Q: The target is a bacterial sulfurtransferase of the TusA family, with this sequence: MSKIKFVENIKPDVTTDIVYMMCPMHLLTLEETISQLEEGQILELLTDYDGALEDVPSWCERTGNEFLGLSEGEDYFRFYIRKRCPKSCPFRGQRVTRKETNN

The starting design is a 66-residue minibinder: SRRALKERRLEKALREYKEFRAKLRREVEELGGRDPALRREYQQYVRDLTTNIRIIKEMLRKLRNQ

Folding the sequences together gives this model.
């Protein structure tokens, strides 16, 4: 397997387009959108930020979410992340609600 | 068109930068004097987003004046 995990034919549940958005939006957007997904759902993140190549897999490792891989578009990357709830979560599979708003 | 898509992406960026900055400012206020390391981290994100907002506004201005 190469250093970069390329994938095809991933069917995402949610697509978030952050092309042209600068650091740190890739991480802020990841945190917010993944918090809204259920266990096992897949996020497709579109970004042209080269730092995401290192940051997204690292974020997944740190948070316990699954980095499925990436594919290339014309001038951007498509990252695929599967939401994972830690085994210690008392409500495994439960949708994360309202944490991102704090309003 | 490619120009229309670029404009939509820049407008989305501006909107989302402002939303996240507002959220982080509220988090900083709610923390108060608690957890100084987290407060400093959030304040750094607020500064970064403020810079990004300035940059996006200029990019939009240039795109619209072409």
């Amino acid at each position: 397997m190469s250093k970069i995990k390329f994938v095809e034919n991933i069917k995402p549940d949610v697509t978030t387009d952050i092309v042209y958005m600068m650091c740190p939006m890739h991480l802020l957007t990841l945190e917010e959108t993944i918090s809204q997904l259920e266990e096992g759902q897949i996020l497709e993140l579109l970004t042209d930020y080269d730092g995401a190549l290192e940051d997204v897999p690292s974020w997944c490792e740190r948070t316990g979410n699954e980095f499925l891989g990436l594919s290339e578009g014309e001038d951007y990357f498509r990252f695929y992340i599967r939401k994972r709830c830690p085994k210690s979560c008392p409500f495994r599979g439960q949708r994360v609600t309202r944490k991102e708003t704090n309003n | 068109s490619r120009r229309a898509l670029k404009e939509r992406r820049l407008e989305k960026a501006l909107r989302e930068y402002k939303e996240f900055r507002a959220k982080l400012r509220r988090e900083v206020e709610e923390l108060g004097g608690r957890d100084p390391a987290l407060r400093r981290e959030y304040q750094q994100y607020v500064r970064d987003l403020t810079t990004n907002i300035r940059i996006i506004k200029e990019m939009l201005r240039k795109l619209r004046n072409q």

Where do they meet?

A: Two binder helices cover a target loop running from Val19 to Pro24 and the helical residues Met25 and Leu28. The target's acidic Asp17 and Glu32 flank this largely hydrophobic patch. Every structure and binding outcome here is a prediction from a modeled interface, not a measurement.

Q: The first round mutates binder Lys6 to Leu and Tyr45 to Phe. What happens?

A: The pair is predicted to strengthen binding, making this the incumbent, the design later mutations build on. Phe45 keeps tyrosine's packing against target Pro24 and Leu28, so the hydroxyl seems dispensable, while Leu6 loses lysine's contact with target Tyr20. The binder shifts, bringing its Glu16 against target Met21. Neither mutation can be credited alone.

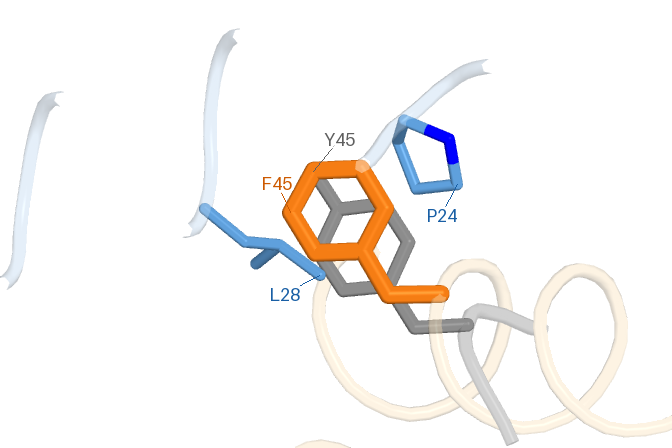
Tyr45 to Phe beside target Pro24 and Leu28, with the old side chain gray, the new one orange and target residues blue. Here and below, any dashes link polar atoms that lie close in one sampled model; the text goes by what most predictions agree on, which may be fewer bonds.

Q: What about returning Leu6 to Lys while changing Glu19 to Arg?

A: Computed binding goes up sharply, and both mutations carry forward. The pose shifts and Lys6 rests on target Tyr20 again. Where Glu19 had no lasting partner, Arg19 forms a salt bridge with target Glu32. A positive charge plausibly suits that acidic edge, though the gain belongs to the pair.

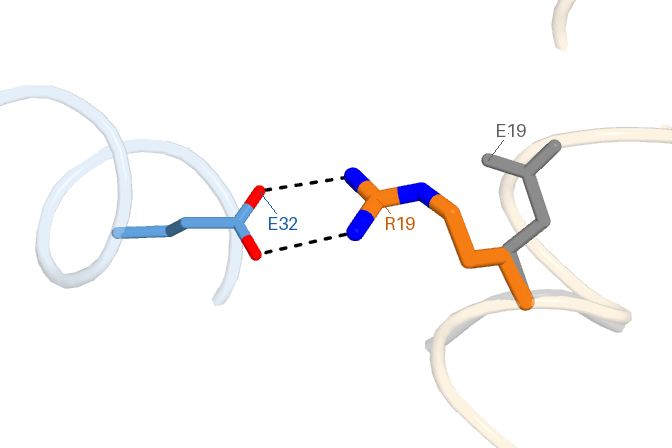
Glu19 to Arg, shown with target Glu32.

Q: And Asp48 to Arg, on the second helix?

A: Predicted binding is about the same, so the incumbent stays. Either side chain only grazes target Cys23 and Pro24, which may be why reversing the charge matters little.

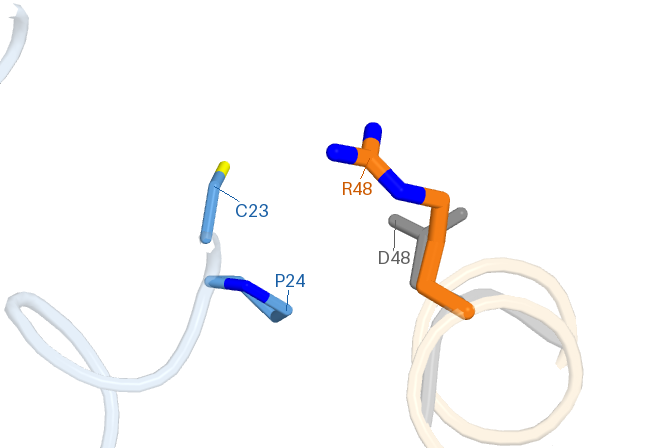
Asp48 to Arg near target Cys23 and Pro24.

Q: How does binder Tyr17 to Asp fare?

A: This variant is more likely to bind, by the model, and becomes the incumbent. Tyrosine lay against target Met21, Met22 and Met25 and hydrogen-bonded to the Met22 backbone; aspartate keeps only the Met25 contact. Binder Asp48 settles against target Pro24, while binder Leu24 leaves target Leu28. These contacts don't readily explain the gain, though a smaller residue may let the helices seat better.

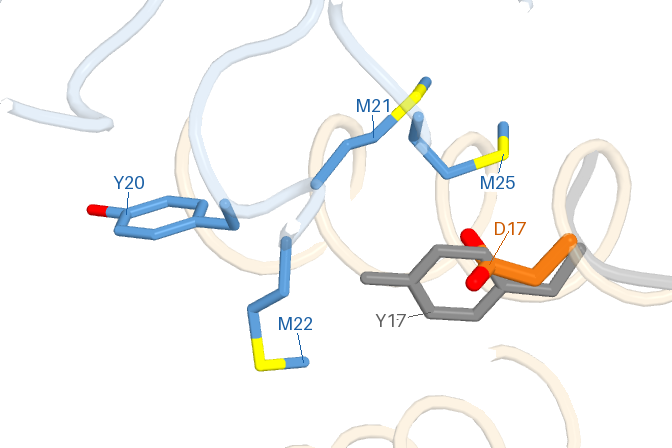
Binder Tyr17 to Asp among target Tyr20, Met21, Met22 and Met25.

Q: What does Ile56 to Thr do?

A: It is predicted to be harmless, but isn't kept. Isoleucine sits against target Met22, which the smaller, more polar threonine hardly reaches. Binder Leu24 regains target Leu28 as binder Asp17 loses target Met25, so the changes may offset one another.

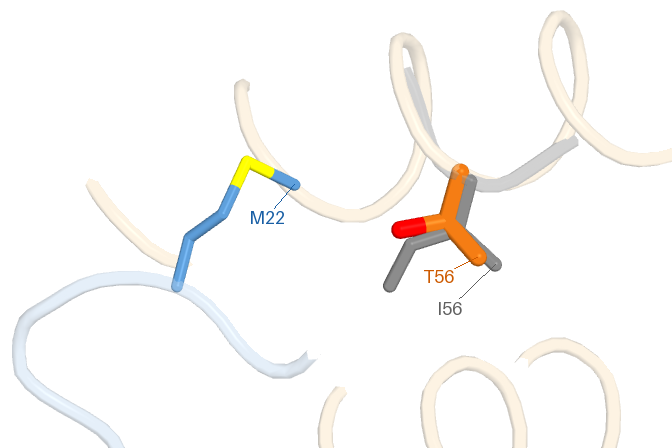
Ile56 to Thr next to target Met22.

Q: Suppose the mutation is Ala13 to Tyr?

A: Computed binding goes down steeply. Alanine fits against target Met21, but with tyrosine the binder cannot be placed reliably. The likely reason is that the helix lies too close to the target loop to admit a ring.

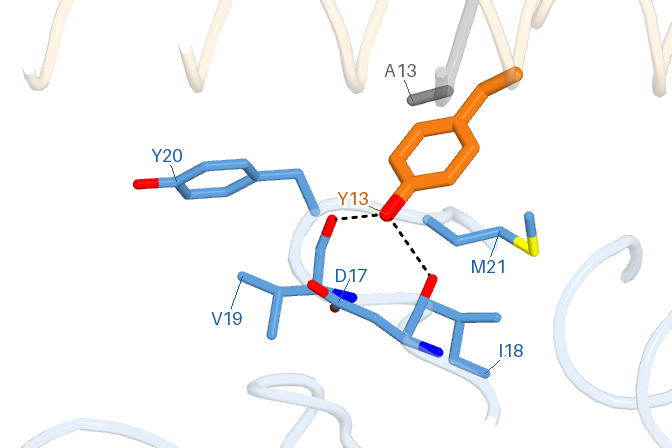
Ala13 to Tyr with the target stretch from Asp17 to Met21.

Q: How about Arg2 to Asn together with Arg9 to Asn?

A: Together they are predicted to weaken binding greatly. In the incumbent, Arg2 forms salt bridges with target Glu74 and Asp75, while Arg9 pairs with target Asp17 and lies along target Val19 and Tyr20. The variant has no dependable pose. Asparagine lacks arginine's charge and reach, but this round cannot say which loss matters more.

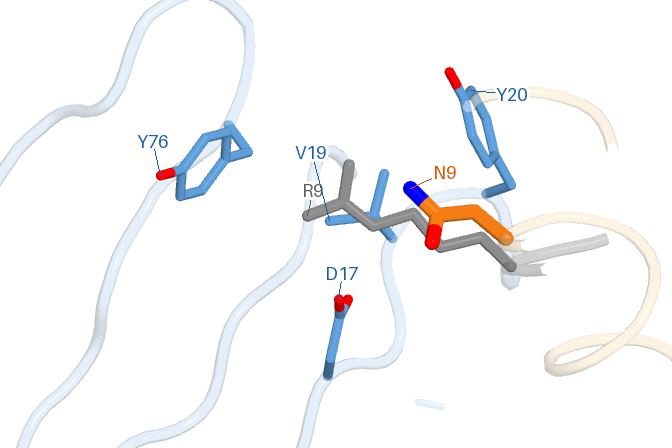
Arg9 to Asn with target Asp17, Val19, Tyr20 and Tyr76.

Q: What comes of Ala13 to Val plus Phe20 to Lys?

A: By the model, that design is far less likely to bind. Val13 keeps target Met21 and adds target Tyr20, while Lys20 retains target Met25 and Leu28 but loses the ring's contact with Glu32. Binder Arg9, Lys12 and Asp17 each lose some packing. Crowding at position 13, a charge on the hydrophobic patch, or both could be responsible.

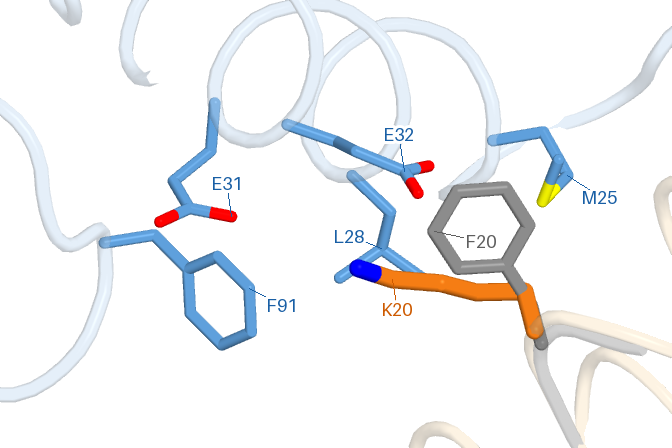
Phe20 to Lys near target Met25, Leu28 and Glu32, with the old binder overlaid on the new pose.

Q: And binder Asp17 to Asn with Glu41 to Lys?

A: Computed binding holds level, and the incumbent remains. Asn17 still touches target Met25 and adds a hydrogen bond to the target's Met21 backbone. Position 41 has no stable contact either way. This suggests that small size matters more than negative charge at binder position 17.

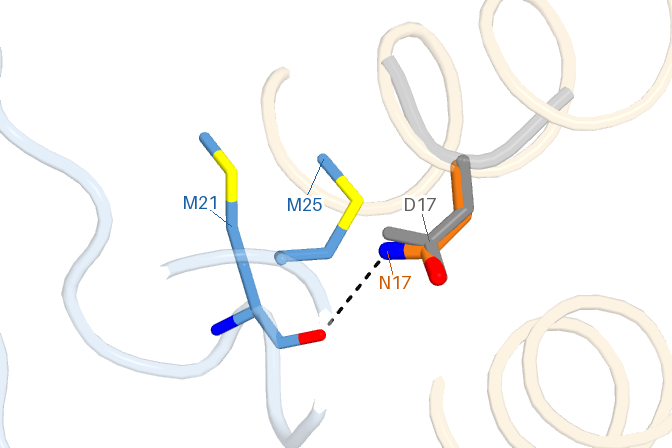
Binder Asp17 to Asn beside target Met21 and Met25.

Q: What if Glu41 to Arg is paired with Asn52 to Asp?

A: That combination is predicted to be very harmful. Position 41 still has no steady partner. Asp52 stays against target Met22 but loses asparagine's hydrogen bond to the backbone of target Cys23. Aspartate's side chain cannot donate such a bond, making it the likelier cause, though it isn't tested alone.

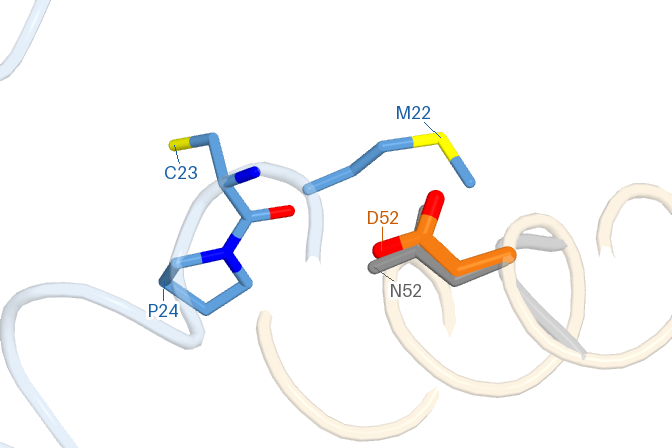
Asn52 to Asp with target Met22, Cys23 and Pro24.

Q: How do Phe45 to Trp and Leu49 to Phe work out?

A: They are predicted to weaken binding severely. Trp45 gives up the packing on target Pro24 and Leu28, although Phe49 still meets target Met25. The binder shifts, and its Asn52 loses the bond to target Cys23. The second helix may have no room for this much added bulk.

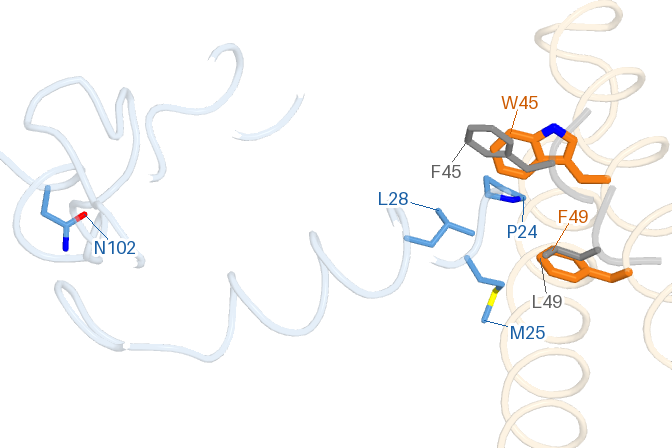
Phe45 to Trp and Leu49 to Phe, with target Pro24, Met25 and Leu28.

Q: What is the result of Glu27 to Arg?

A: Computed binding goes down a long way. Neither residue makes sustained contact with the target, so direct contacts don't explain it. The pose does move, separating binder Asp17 from target Met25 and binder Asp48 from target Pro24, while binder Ala13 and Met59 come against target Tyr20.

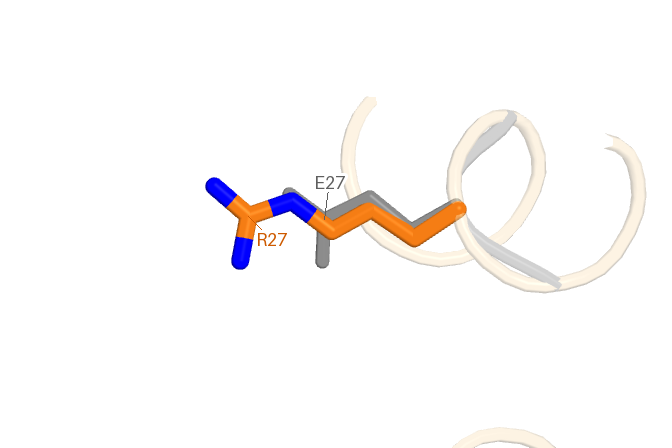
Glu27 to Arg, with the old binder overlaid on the new pose and no target residue near enough to draw.

Q: What about Phe20 to Leu alongside Asn52 to Ser?

A: The model makes this variant much less likely to bind. Phenylalanine spans target Met25, Leu28 and Glu32, whereas leucine reaches only Met25. Ser52 keeps target Met22 but lacks the backbone bond to Cys23, perhaps because it is too short. Both helices lose contacts, so the cost can't be assigned to one mutation.

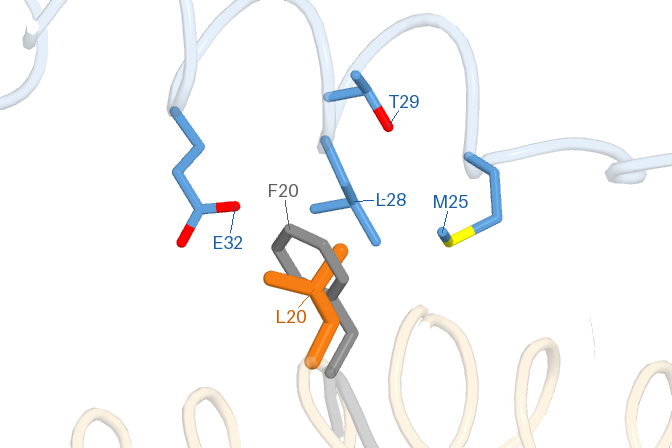
Phe20 to Leu with target Met25, Leu28, Thr29 and Glu32.

Q: And Glu41 to Lys by itself?

A: Predicted binding is essentially unchanged, and the mutation isn't adopted. Neither side chain engages the target steadily. Binder Asp48 slips off target Pro24, apparently at little cost.

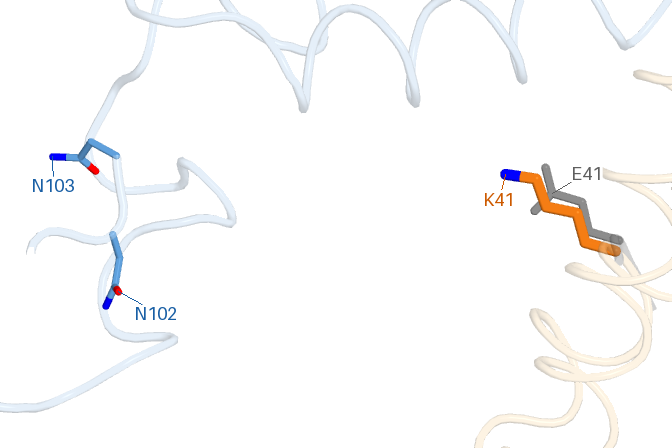
Glu41 to Lys, shown with target Asn102 and Asn103.

Q: What happens with Phe20 to Gln?

A: This single mutation is predicted to be highly harmful. Glutamine holds none of the ring's contacts with target Met25, Leu28 and Glu32. A flexible polar chain seems a poor substitute for a flat ring against this target helix.

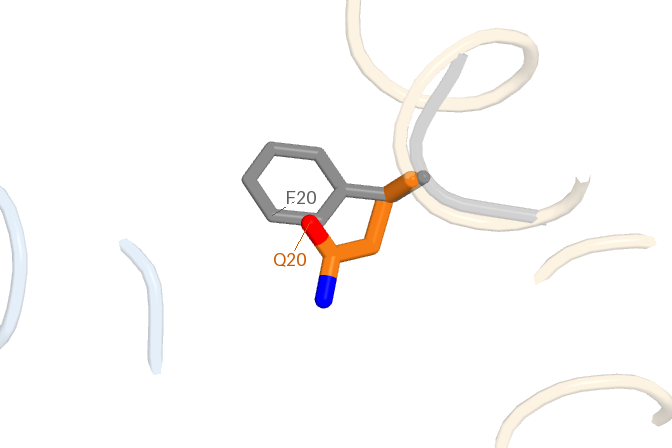
Phe20 to Gln, with the old binder superimposed on the new pose and no target residue within drawing range.

Q: How does the binder respond to Arg9 to Pro with Asn52 to Glu?

A: Computed binding goes down heavily, and no trustworthy pose emerges. Proline cannot replace the salt bridge to target Asp17 and tends to disrupt helices. Glutamate cannot donate a hydrogen bond to the target's Cys23 backbone. Either could account for the drop.

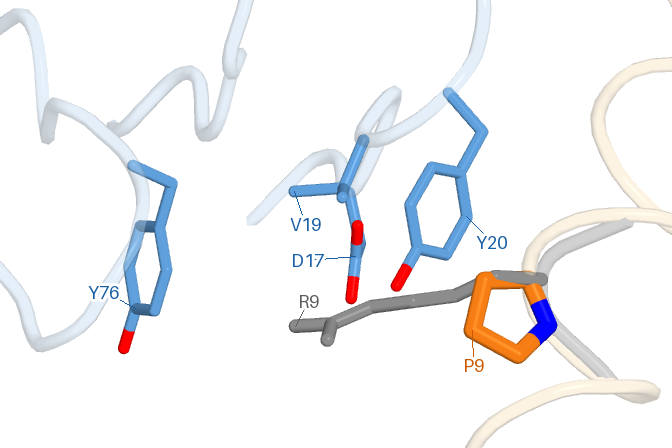
Arg9 to Pro near target Asp17, Val19, Tyr20 and Tyr76, with the variant overlaid on the earlier design's pose.

Q: What about Arg2 to Phe and Tyr42 to Leu?

A: They are predicted to be harmless, leaving the incumbent in place. Phe2 loses the salt bridges to target Glu74 and Asp75 and only brushes target Tyr20. Position 42 has no regular contact before or after. Those bridges look dispensable, which points toward Arg9 as the costly loss in the double asparagine round.

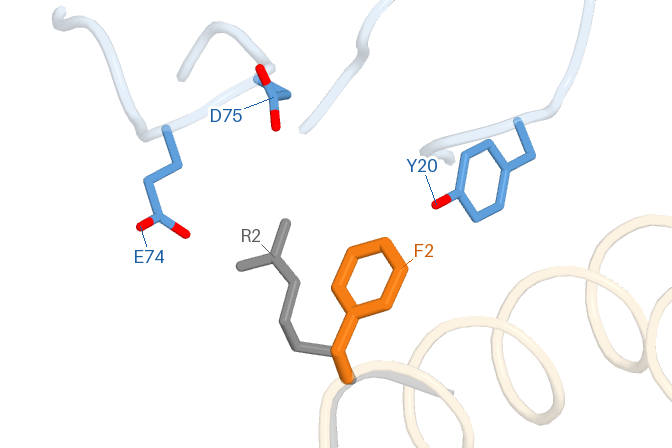
Arg2 to Phe with target Tyr20, Glu74 and Asp75.

Q: And Arg9 to Ile?

A: It is predicted to weaken binding drastically. The binder adopts a different pose, with Ile9 against target Leu53 and Glu54 instead of Asp17, Val19 and Tyr20. Arginine's charged tip and long stem probably help fix the first helix on its site.

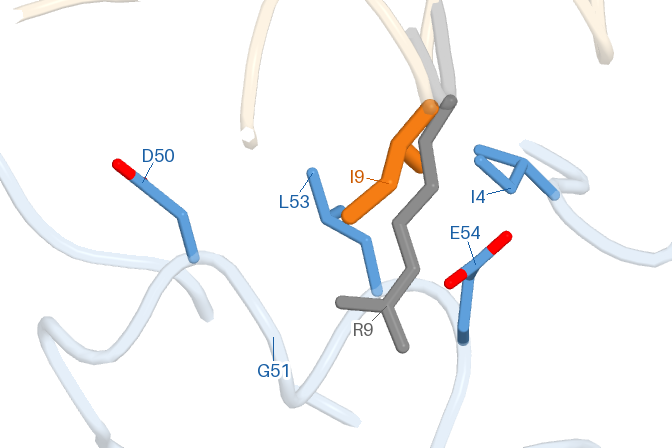
Arg9 to Ile near target Leu53 and Glu54, with the old binder overlaid on the new pose.

Q: What do Phe20 to His and Asp48 to Leu give?

A: The design is about as likely to bind, by the model, and neither mutation is kept. His20 preserves the packing on target Met25, Leu28 and Glu32 and adds a hydrogen bond to that glutamate. Leu48 meets target Pro24 as aspartate did. An aromatic ring, even a polar one, appears to suit position 20.

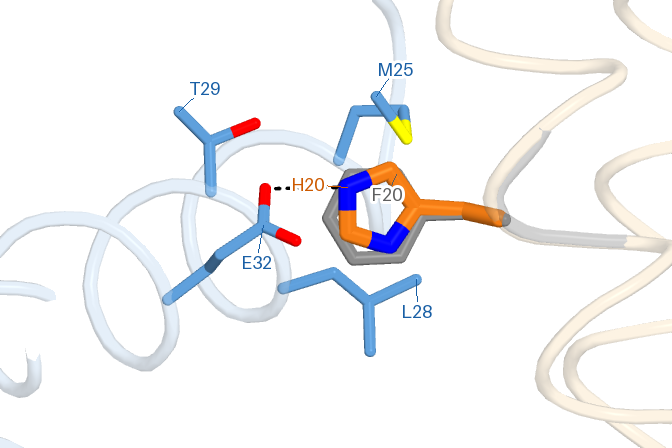
Phe20 to His among target Met25, Leu28, Thr29 and Glu32.

Q: Which design ranks highest overall?

A: The incumbent from the fourth round, which carries Tyr17 to Asp, Glu19 to Arg and Tyr45 to Phe. Its interface is modeled with confidence, and it is predicted to bind far better than the start. Its sequence is: SRRALKERRLEKALREDKRFRAKLRREVEELGGRDPALRREYQQFVRDLTTNIRIIKEMLRKLRNQ

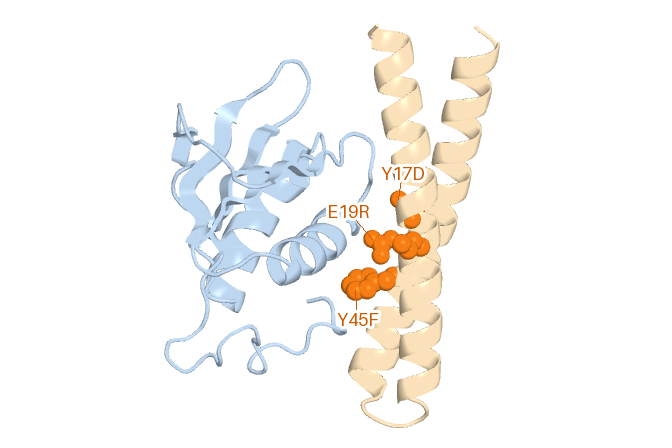
The whole final complex, with the target pale blue, the binder pale orange and side chains that differ from the start as orange spheres.

Q: So what does this target want from a binder?

A: The predictions favor close packing on its methionine-rich patch, with positive charges at the acidic edges. On the binder's first helix, single mutations support Arg9 against target Asp17, a small Ala13 against target Met21, and an aromatic ring at position 20 over target Met25 and Leu28. Small polar residues are preferred to tyrosine at binder position 17. The best design also sets Lys6 on target Tyr20, and Arg19 and Lys23 beside target Glu32.

On the second helix, paired mutations suggest keeping Phe45 and Leu49 for hydrophobic packing and Asn52 for its bond to the target backbone. Binder positions 2, 41, 42, 48 and 56 tolerate at least some change.

The predictions argue against replacing Arg9, putting a bulky residue at 13, removing the ring at 20, or enlarging 45 and 49 together. They also disfavor arginine at 27, even though that position has no steady contact with the target.